# A nanobody against a Sphingomonas core-binding domain

This site posed a problem of mixed chemistry. Its helices presented arginines beside acidic and amide side chains, which tend to need polar partners when buried, while an adjoining loop offered a largely nonpolar surface. The target was a core-binding (CB) domain-containing protein from an unclassified Sphingomonas, possibly just one domain of it.

Target sequence: MQANAKGVAAGAGGRFELAFAAQFKGGASQPASALPPPDIRDMTPREMADYGFRLFGEGAIDIHTLHRFRRELIATAGTPAADIKMDFAAQARDRLAHLDEVFEPKSSTSYRSLRRLLDFARS

Starting nanobody, 115 residues: QVQLVESGGGLVQAGGSLRLSCAASGFTISNYNMYWYRQAPGKEREWVAAISYNGDSTEYADSVKGRFTISRDNAKNTVYLQMNSLKPEDTAVYYCYVLYWEPYWGQGTQVTVSA

The predicted pose of the binder on its target:
Amino acid sequence: MQANAKGVAAGAGGRFELAFAAQFKGGASQPASALPPPDIRDMTPREMADYGFRLFGEGAIDIHTLHRFRRELIATAGTPAADIKMDFAAQARDRLAHLDEVFEPKSSTSYRSLRRLLDFARS
Amino acid sequence: QVQLVESGGGLVQAGGSLRLSCAASGFTISNYNMYWYRQAPGKEREWVAAISYNGDSTEYADSVKGRFTISRDNAKNTVYLQMNSLKPEDTAVYYCYVLYWEPYWGQGTQVTVSA
């Protein structure tokens, strides 16, 4: 729940805004992290992994969701490909559509972690 | 089923050119970065080139920079590798790769560059 007024526009659950949202005047002094949350529609594999580690350390996502944030970095590690921008939200939607087509249970770790990742996409 | 099928390999003399194609099926490549790898005999598979999902960014291994060009045609669901100024050291099986649902590799296409 948002406690305080810096509800910036993230549909991202737990809040992109919350990576950001220490909000406003809110319970804490305005931290340096008042910058807008990253937009997972325009991030590199390296940036996405770094964001995932931060969210995991803050308790905003579980280990399975963290692995979703890191998968492309792992696939491209050691190469400059880790620094090419991607739209992780579009990928996640496409992957969820595939899971729906094959009747993957919505309770599965695969499904839930992709859904959780989408909480961090801005429309 | 997700498939990547490479084509365009062959035998070419040093200094020559080849254009490889990677035709994807079972998914639409437009949301995915696409990659070329190669594996020379007795060596580990190594990354060669990458192209972003929308084509705006490309990256290359140092050994091929300036000679190879990766491109994509999302309407044809295909990725290309233009290889110019080929050297015997470029001899390898070339693989297309994507991390879609899971890692998918093509079957590879042989490129042989004779001295």

All structures and outcomes here were computed predictions, untested by experiment. Numbering ran sequentially along each chain, without an antibody scheme. At each step, a script made substitutions in the template, meaning the best binder so far.

## The binder's loops across the site

Step 1 changed asparagine 31 to glutamine, tyrosine 53 to asparagine and leucine 99 to tyrosine. Modelled with the target, the variant seemed a much weaker binder. In the template, these residues had met the target at Ala90 and Gln91, at Met86, and at Arg71 and Glu72, respectively. The variant could not be placed reliably, so its contacts were unknown.

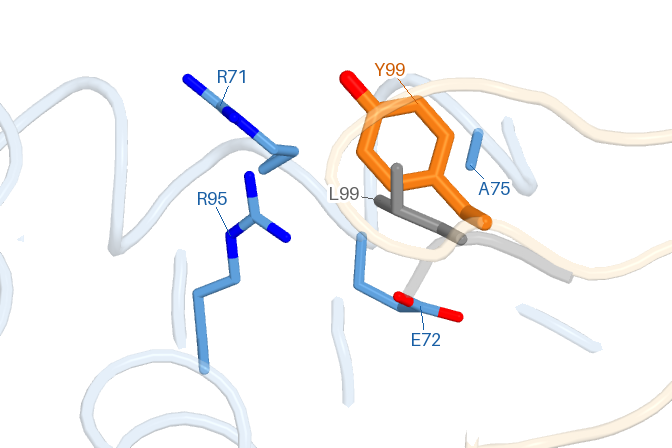
Leucine 99 to tyrosine near target Arg71, Glu72, Ala75 and Arg95, with the old side chain gray, the new one orange and target residues blue. Each close-up shows one of several predicted models, with close polar atoms joined by dashes; the text follows the consensus of the predictions, so the two can differ.

Step 2 changed tyrosine 32 to leucine, tyrosine 35 to tryptophan and serine 52 to threonine. The predicted effect on binding was a large reduction, with no dependable pose. Tyr32 had hydrogen-bonded to target Asp94 and Tyr35 to Glu72, while Ser52 only grazed the target. Neither tyrosine's replacement had a hydroxyl, which may have mattered.

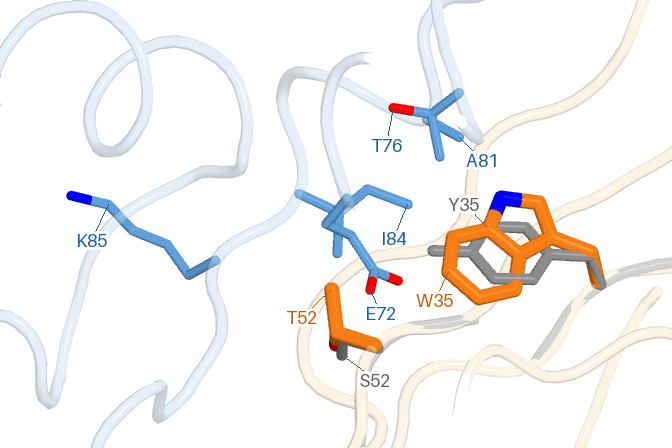
Tyrosine 35 to tryptophan and serine 52 to threonine, overlaid on the template's pose, with target Glu72, Thr76, Ala81, Ile84 and Lys85.

Step 3 changed tyrosine 32 to threonine and asparagine 33 to leucine. Predicted affinity worsened sharply. Tyr32 had rested against target Gln91 and Asp94, and Asn33 against Met86. Leucine might have seemed a natural neighbour for methionine, but no trustworthy complex emerged.

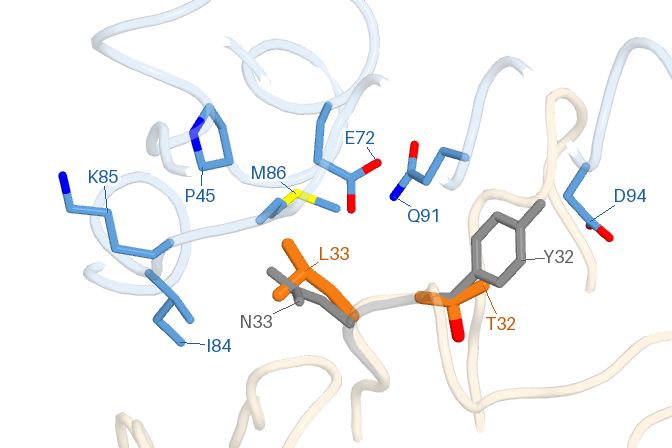
Tyrosine 32 to threonine and asparagine 33 to leucine, overlaid on the template's pose, near target Met86, Gln91 and Asp94.

## Around the target's Arg71

Step 4 changed asparagine 31 to threonine and proline 103 to aspartate. The variant probably bound more strongly, by prediction, and became the template. Thr31 kept the contact with target Ala90 and the backbone hydrogen bond to Gln91. Where proline had only brushed target Arg71, Asp103 formed a salt bridge. That charge pairing was a plausible cause, although neither substitution was tested alone.

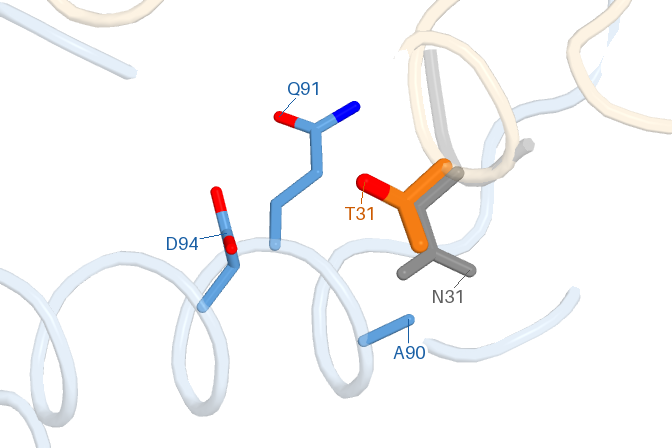
Asparagine 31 to threonine, with target Ala90, Gln91 and Asp94.

Step 5 changed alanine 50 to serine, tyrosine 97 to isoleucine and aspartate 103 to asparagine. The computational screen predicted far weaker binding and gave no reliable pose. Ala50 and Tyr97 had covered target Ala81 and Ala75, respectively. Neutral asparagine could not sustain a salt bridge to Arg71, but the nonpolar contacts may also have suffered.

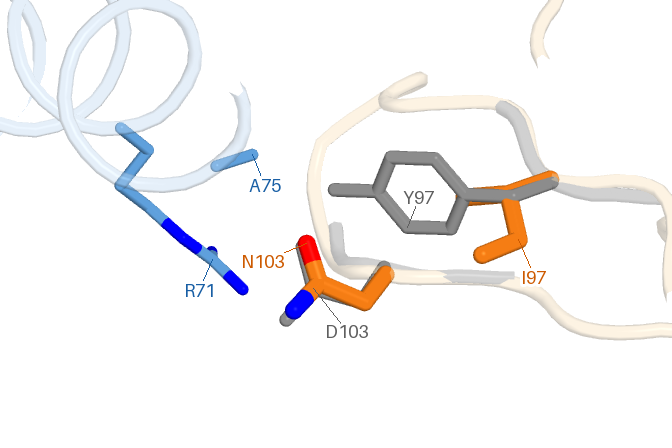
Aspartate 103 to asparagine and tyrosine 97 to isoleucine, overlaid on the template's pose, with target Arg71 and Ala75.

Step 6 changed only leucine 99 to valine. The binder ended up binding better in the model and was carried forward. Val99 retained target Arg71 and Glu72 and also reached Arg68. Binder Tyr35 now lay against Glu72, and Asn33 gained a hydrogen bond to the target's Lys85 backbone. The shorter side chain perhaps let the surfaces settle closer together.

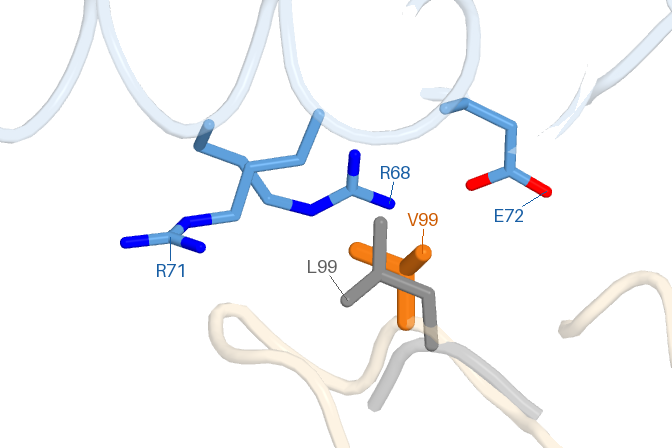
Leucine 99 to valine, with target Arg68, Arg71 and Glu72.

Step 7 changed glutamate 102 to tryptophan. In the modelled complex, the variant appeared a much weaker binder. Glutamate had scarcely touched target Arg71, and tryptophan merely skimmed Arg71 and Arg95. Binder Trp101 lost Arg68 and Asn33 lost its bond to Lys85, but Tyr100 gained hydrogen bonds to Asp94 and Arg95. These mixed shifts did not explain so large a drop.

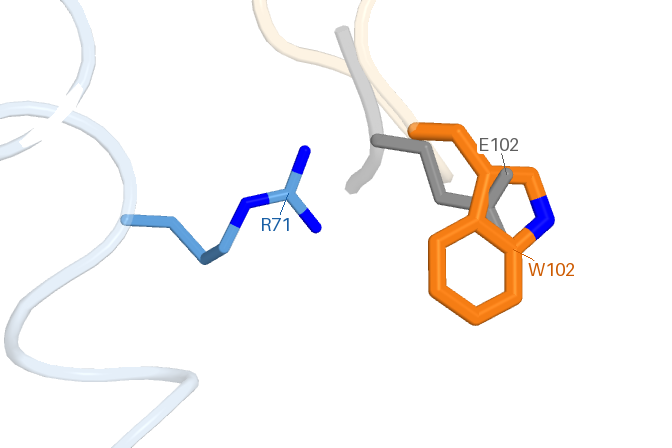
Glutamate 102 to tryptophan, with target Arg71.

## Aromatic contacts on the helices and loop

Step 8 changed asparagine 33 to glutamate and tryptophan 101 to glutamine. Against the template, the computed effect was a steep reduction in binding, and the pose became uncertain. Asn33 had bonded to the target's Lys85 backbone, and Trp101 had lain against Arg68, Phe88, Arg95 and Leu114. Glutamine probably could not replace the broad indole ring, which suits both nonpolar groups and arginines.

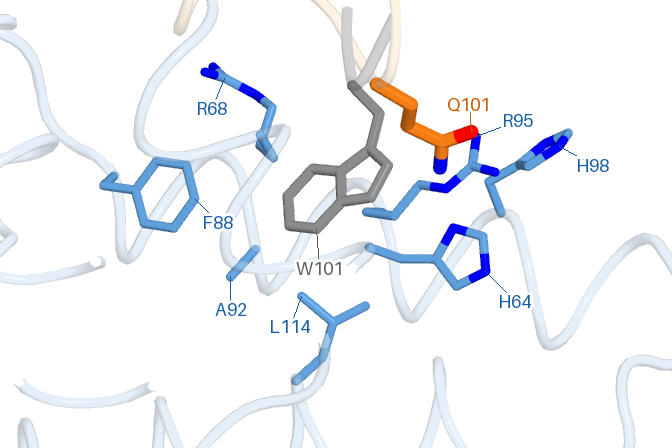
Tryptophan 101 to glutamine, overlaid on the template's pose, near target Arg68, Phe88, Arg95 and Leu114.

Step 9 changed tyrosine 35 to alanine and glutamate 59 to histidine. Modelled affinity fell greatly, with no credible placement. Tyr35 had combined a hydrogen bond to target Glu72 with packing against Thr76 and Ala81, work that a methyl group could hardly do. Glu59 had leaned on target Pro80 and Ile84, and its share of the loss was unknown.

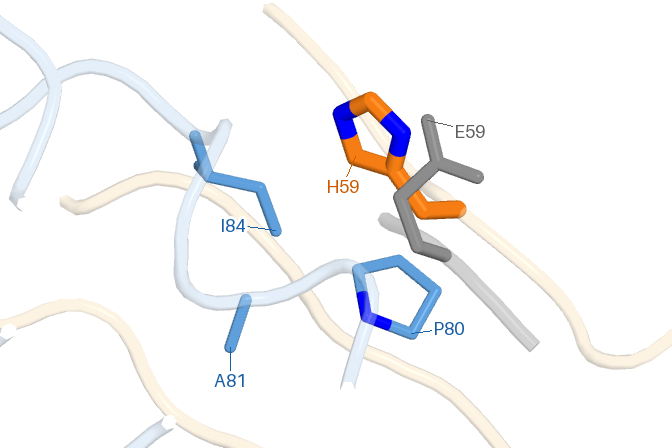
Glutamate 59 to histidine, with target Pro80, Ala81 and Ile84.

Step 10 changed serine 52 to phenylalanine and tyrosine 97 to arginine. The prediction was that this variant probably bound far less strongly, and its position was unresolved. Ser52 had sat at the fringe of target Ile84 and Lys85, and Tyr97 on Ala75. Crowding by phenylalanine, or a new positive charge near target Arg71, could have been responsible.

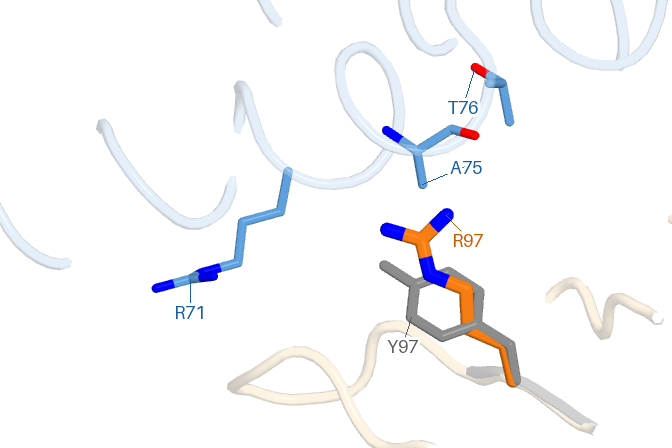
Tyrosine 97 to arginine, overlaid on the template's pose, with target Arg71, Ala75 and Thr76.

Step 11 changed threonine 58 to tryptophan, valine 99 to tyrosine and tryptophan 101 to tyrosine. The screen predicted greatly weakened binding. Position 58 still only grazed target Ile84. Tyr99 traded Arg68 for Arg95, while Tyr101 left the tryptophan's partners and met only His98. Binder Tyr97 also lost Ala75. Despite some new contacts, the rearranged CDR3 apparently fitted the helices less well.

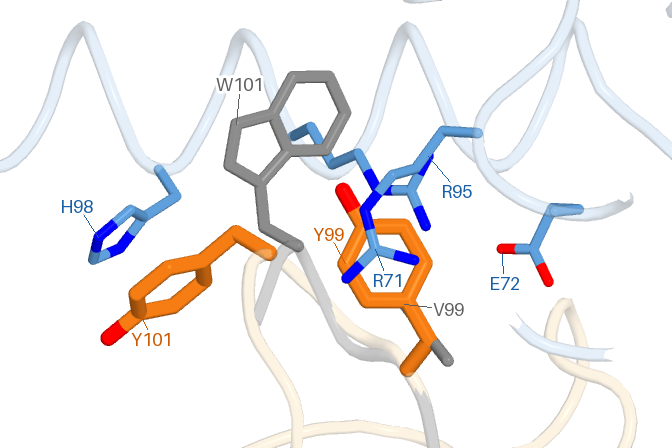
Valine 99 to tyrosine and tryptophan 101 to tyrosine, with the template overlaid on the new pose, and target Arg71, Glu72, Arg95 and His98.

## CDR1 and CDR3 beside Gln91 and Arg95

Step 12 changed threonine 28 to serine, tyrosine 32 to serine and glutamate 102 to proline. This design ended up with better predicted binding and became the template. Position 28 made no lasting contact either way, and Pro102 just brushed target Arg95. Ser32 gave up the tyrosine's packing and its bond to Asp94, and hydrogen-bonded to Gln91 instead. The Val99 backbone also bonded to Gln91, while the Thr31 backbone let go. Serine may have made room and proline may have stiffened CDR3, but their effects were not separated.

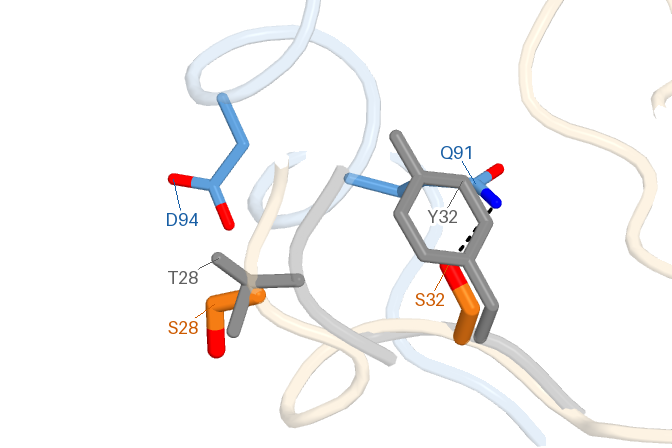
Tyrosine 32 to serine and threonine 28 to serine, with target Gln91 and Asp94.

Step 13 changed tyrosine 104 to glutamate. Modelled with the target, it was seemingly a weaker binder. Tyrosine had lightly touched target Arg95, and glutamate found no steady partner. Binder Ser32 and Val99 lost their bonds to Gln91, and Trp101 lost Arg71, suggesting that the ring had helped hold CDR3 in position.

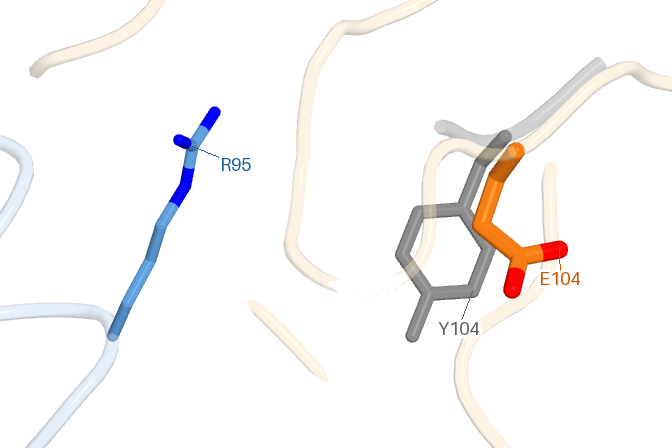
Tyrosine 104 to glutamate, with target Arg95.

Step 14 changed serine 32 to threonine and proline 102 to glutamate. The predicted effect was a large reduction in binding, even though Glu102 formed a salt bridge with target Arg71. Thr32 hardly touched Gln91, and the Val99 backbone lost its bond there, while the Thr31 backbone regained one. The added charge pair apparently did not make up for this rearrangement.

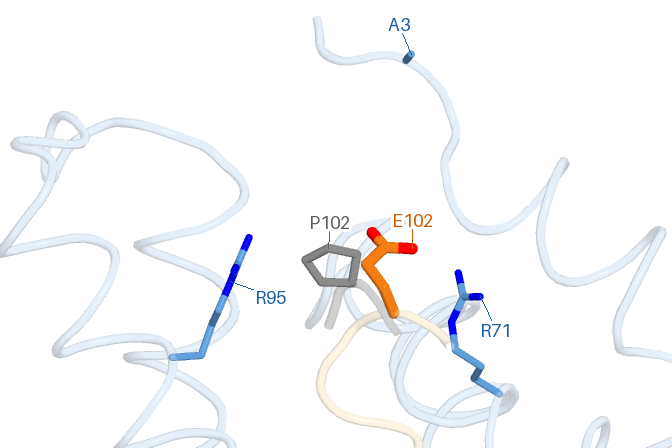
Proline 102 to glutamate, with target Ala3, Arg71 and Arg95.

## The surface from Glu72 to Ile84

Step 15 changed glutamate 59 to tyrosine and aspartate 103 to methionine. Computed affinity worsened greatly. Tyr59 met the same target residues as glutamate, Pro80 and Ile84, while binder Trp47 lost Ala81. Met103 lay against target Arg71 but could not pair with its charge, a likely contributor to the loss.

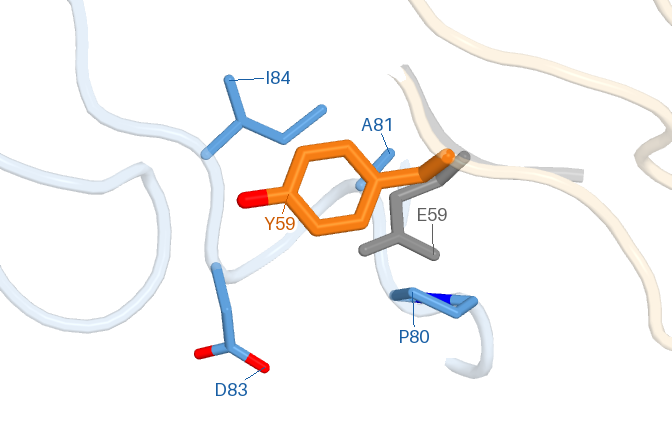
Glutamate 59 to tyrosine, with target Pro80, Ala81, Asp83 and Ile84.

Step 16 changed tyrosine 35 to arginine, alanine 50 to valine and serine 57 to tyrosine. According to the model, the variant probably bound much less strongly. Arg35 made a salt bridge with target Glu72 but gave up the ring's packing on Thr76 and Ala81. Val50 stayed on Ala81, and Tyr57 reached Pro80 and Ile84, yet binder Trp47 lost Ala81 and Glu59 lost Ile84. The added bulk may have displaced these neighbours.

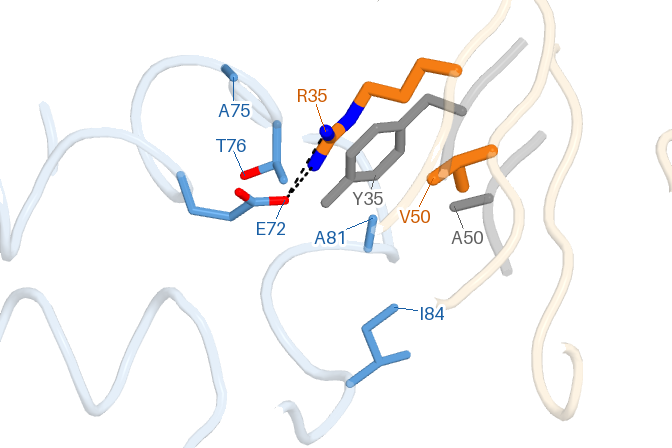
Tyrosine 35 to arginine and alanine 50 to valine, with target Glu72, Ala75, Thr76, Ala81 and Ile84.

Step 17 changed tyrosine 35 to phenylalanine and glutamate 59 to phenylalanine. In the screen, this was predicted to weaken binding severely, and no secure pose was found. Phe35 kept a ring but lacked the hydroxyl for target Glu72. The simultaneous change beside target Pro80 and Ile84 left the cause uncertain.

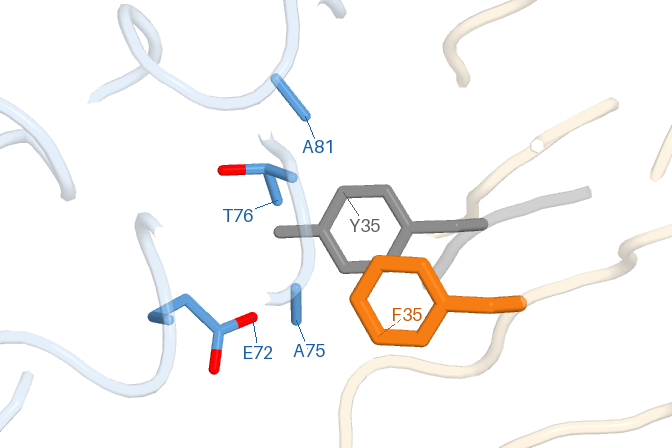
Tyrosine 35 to phenylalanine, with target Glu72, Ala75, Thr76 and Ala81.

## The interface as a whole

The best design came from step 12 and carried Ser28, Thr31, Ser32, Val99, Pro102 and Asp103. It had a confidently modelled interface and was predicted to bind far better than the starting nanobody.

Final sequence: QVQLVESGGGLVQAGGSLRLSCAASGFSISTSNMYWYRQAPGKEREWVAAISYNGDSTEYADSVKGRFTISRDNAKNTVYLQMNSLKPEDTAVYYCYVVYWPDYWGQGTQVTVSA

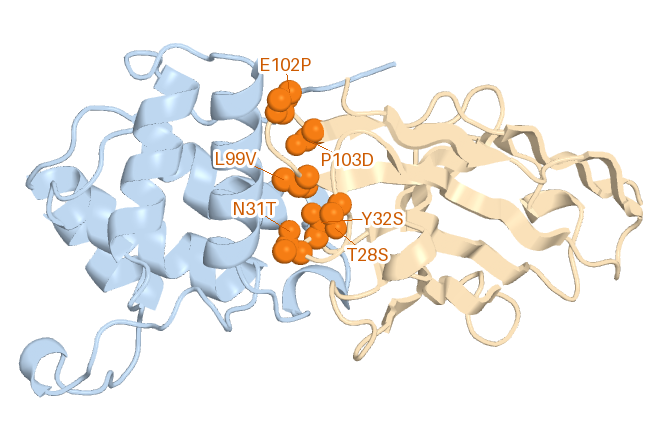
The whole final complex, with the target pale blue, the binder pale orange and side chains that differ from the start as orange spheres.

On the helices, the predictions favored an acidic residue at binder position 103 to pair with target Arg71, a compact valine at 99 against Arg71 and Glu72, and tryptophan at 101 against Arg68 and Arg71. They favored Tyr35, whose hydroxyl met Glu72 while its ring covered Thr76 and Ala81. Near target Gln91 and Asp94, the preferred design used small polar Thr31 and Ser32, together with Pro102, while Tyr100 lay along Gln91, Asp94 and Arg95. The target's Ala75 was met by binder Tyr37 and Tyr97, and its loop by Asn33, Trp47, Ala50, Tyr53 and Glu59.

The predictions argued against tryptophan at 102 and glutamate at 104, each tested alone. From combined substitutions only, they also argued against replacing Tyr35, Glu59, Tyr97 or Trp101, putting tyrosine at 99, or removing the charge at 103. New salt bridges were not enough in variants that also disturbed the existing packing or hydrogen bonds.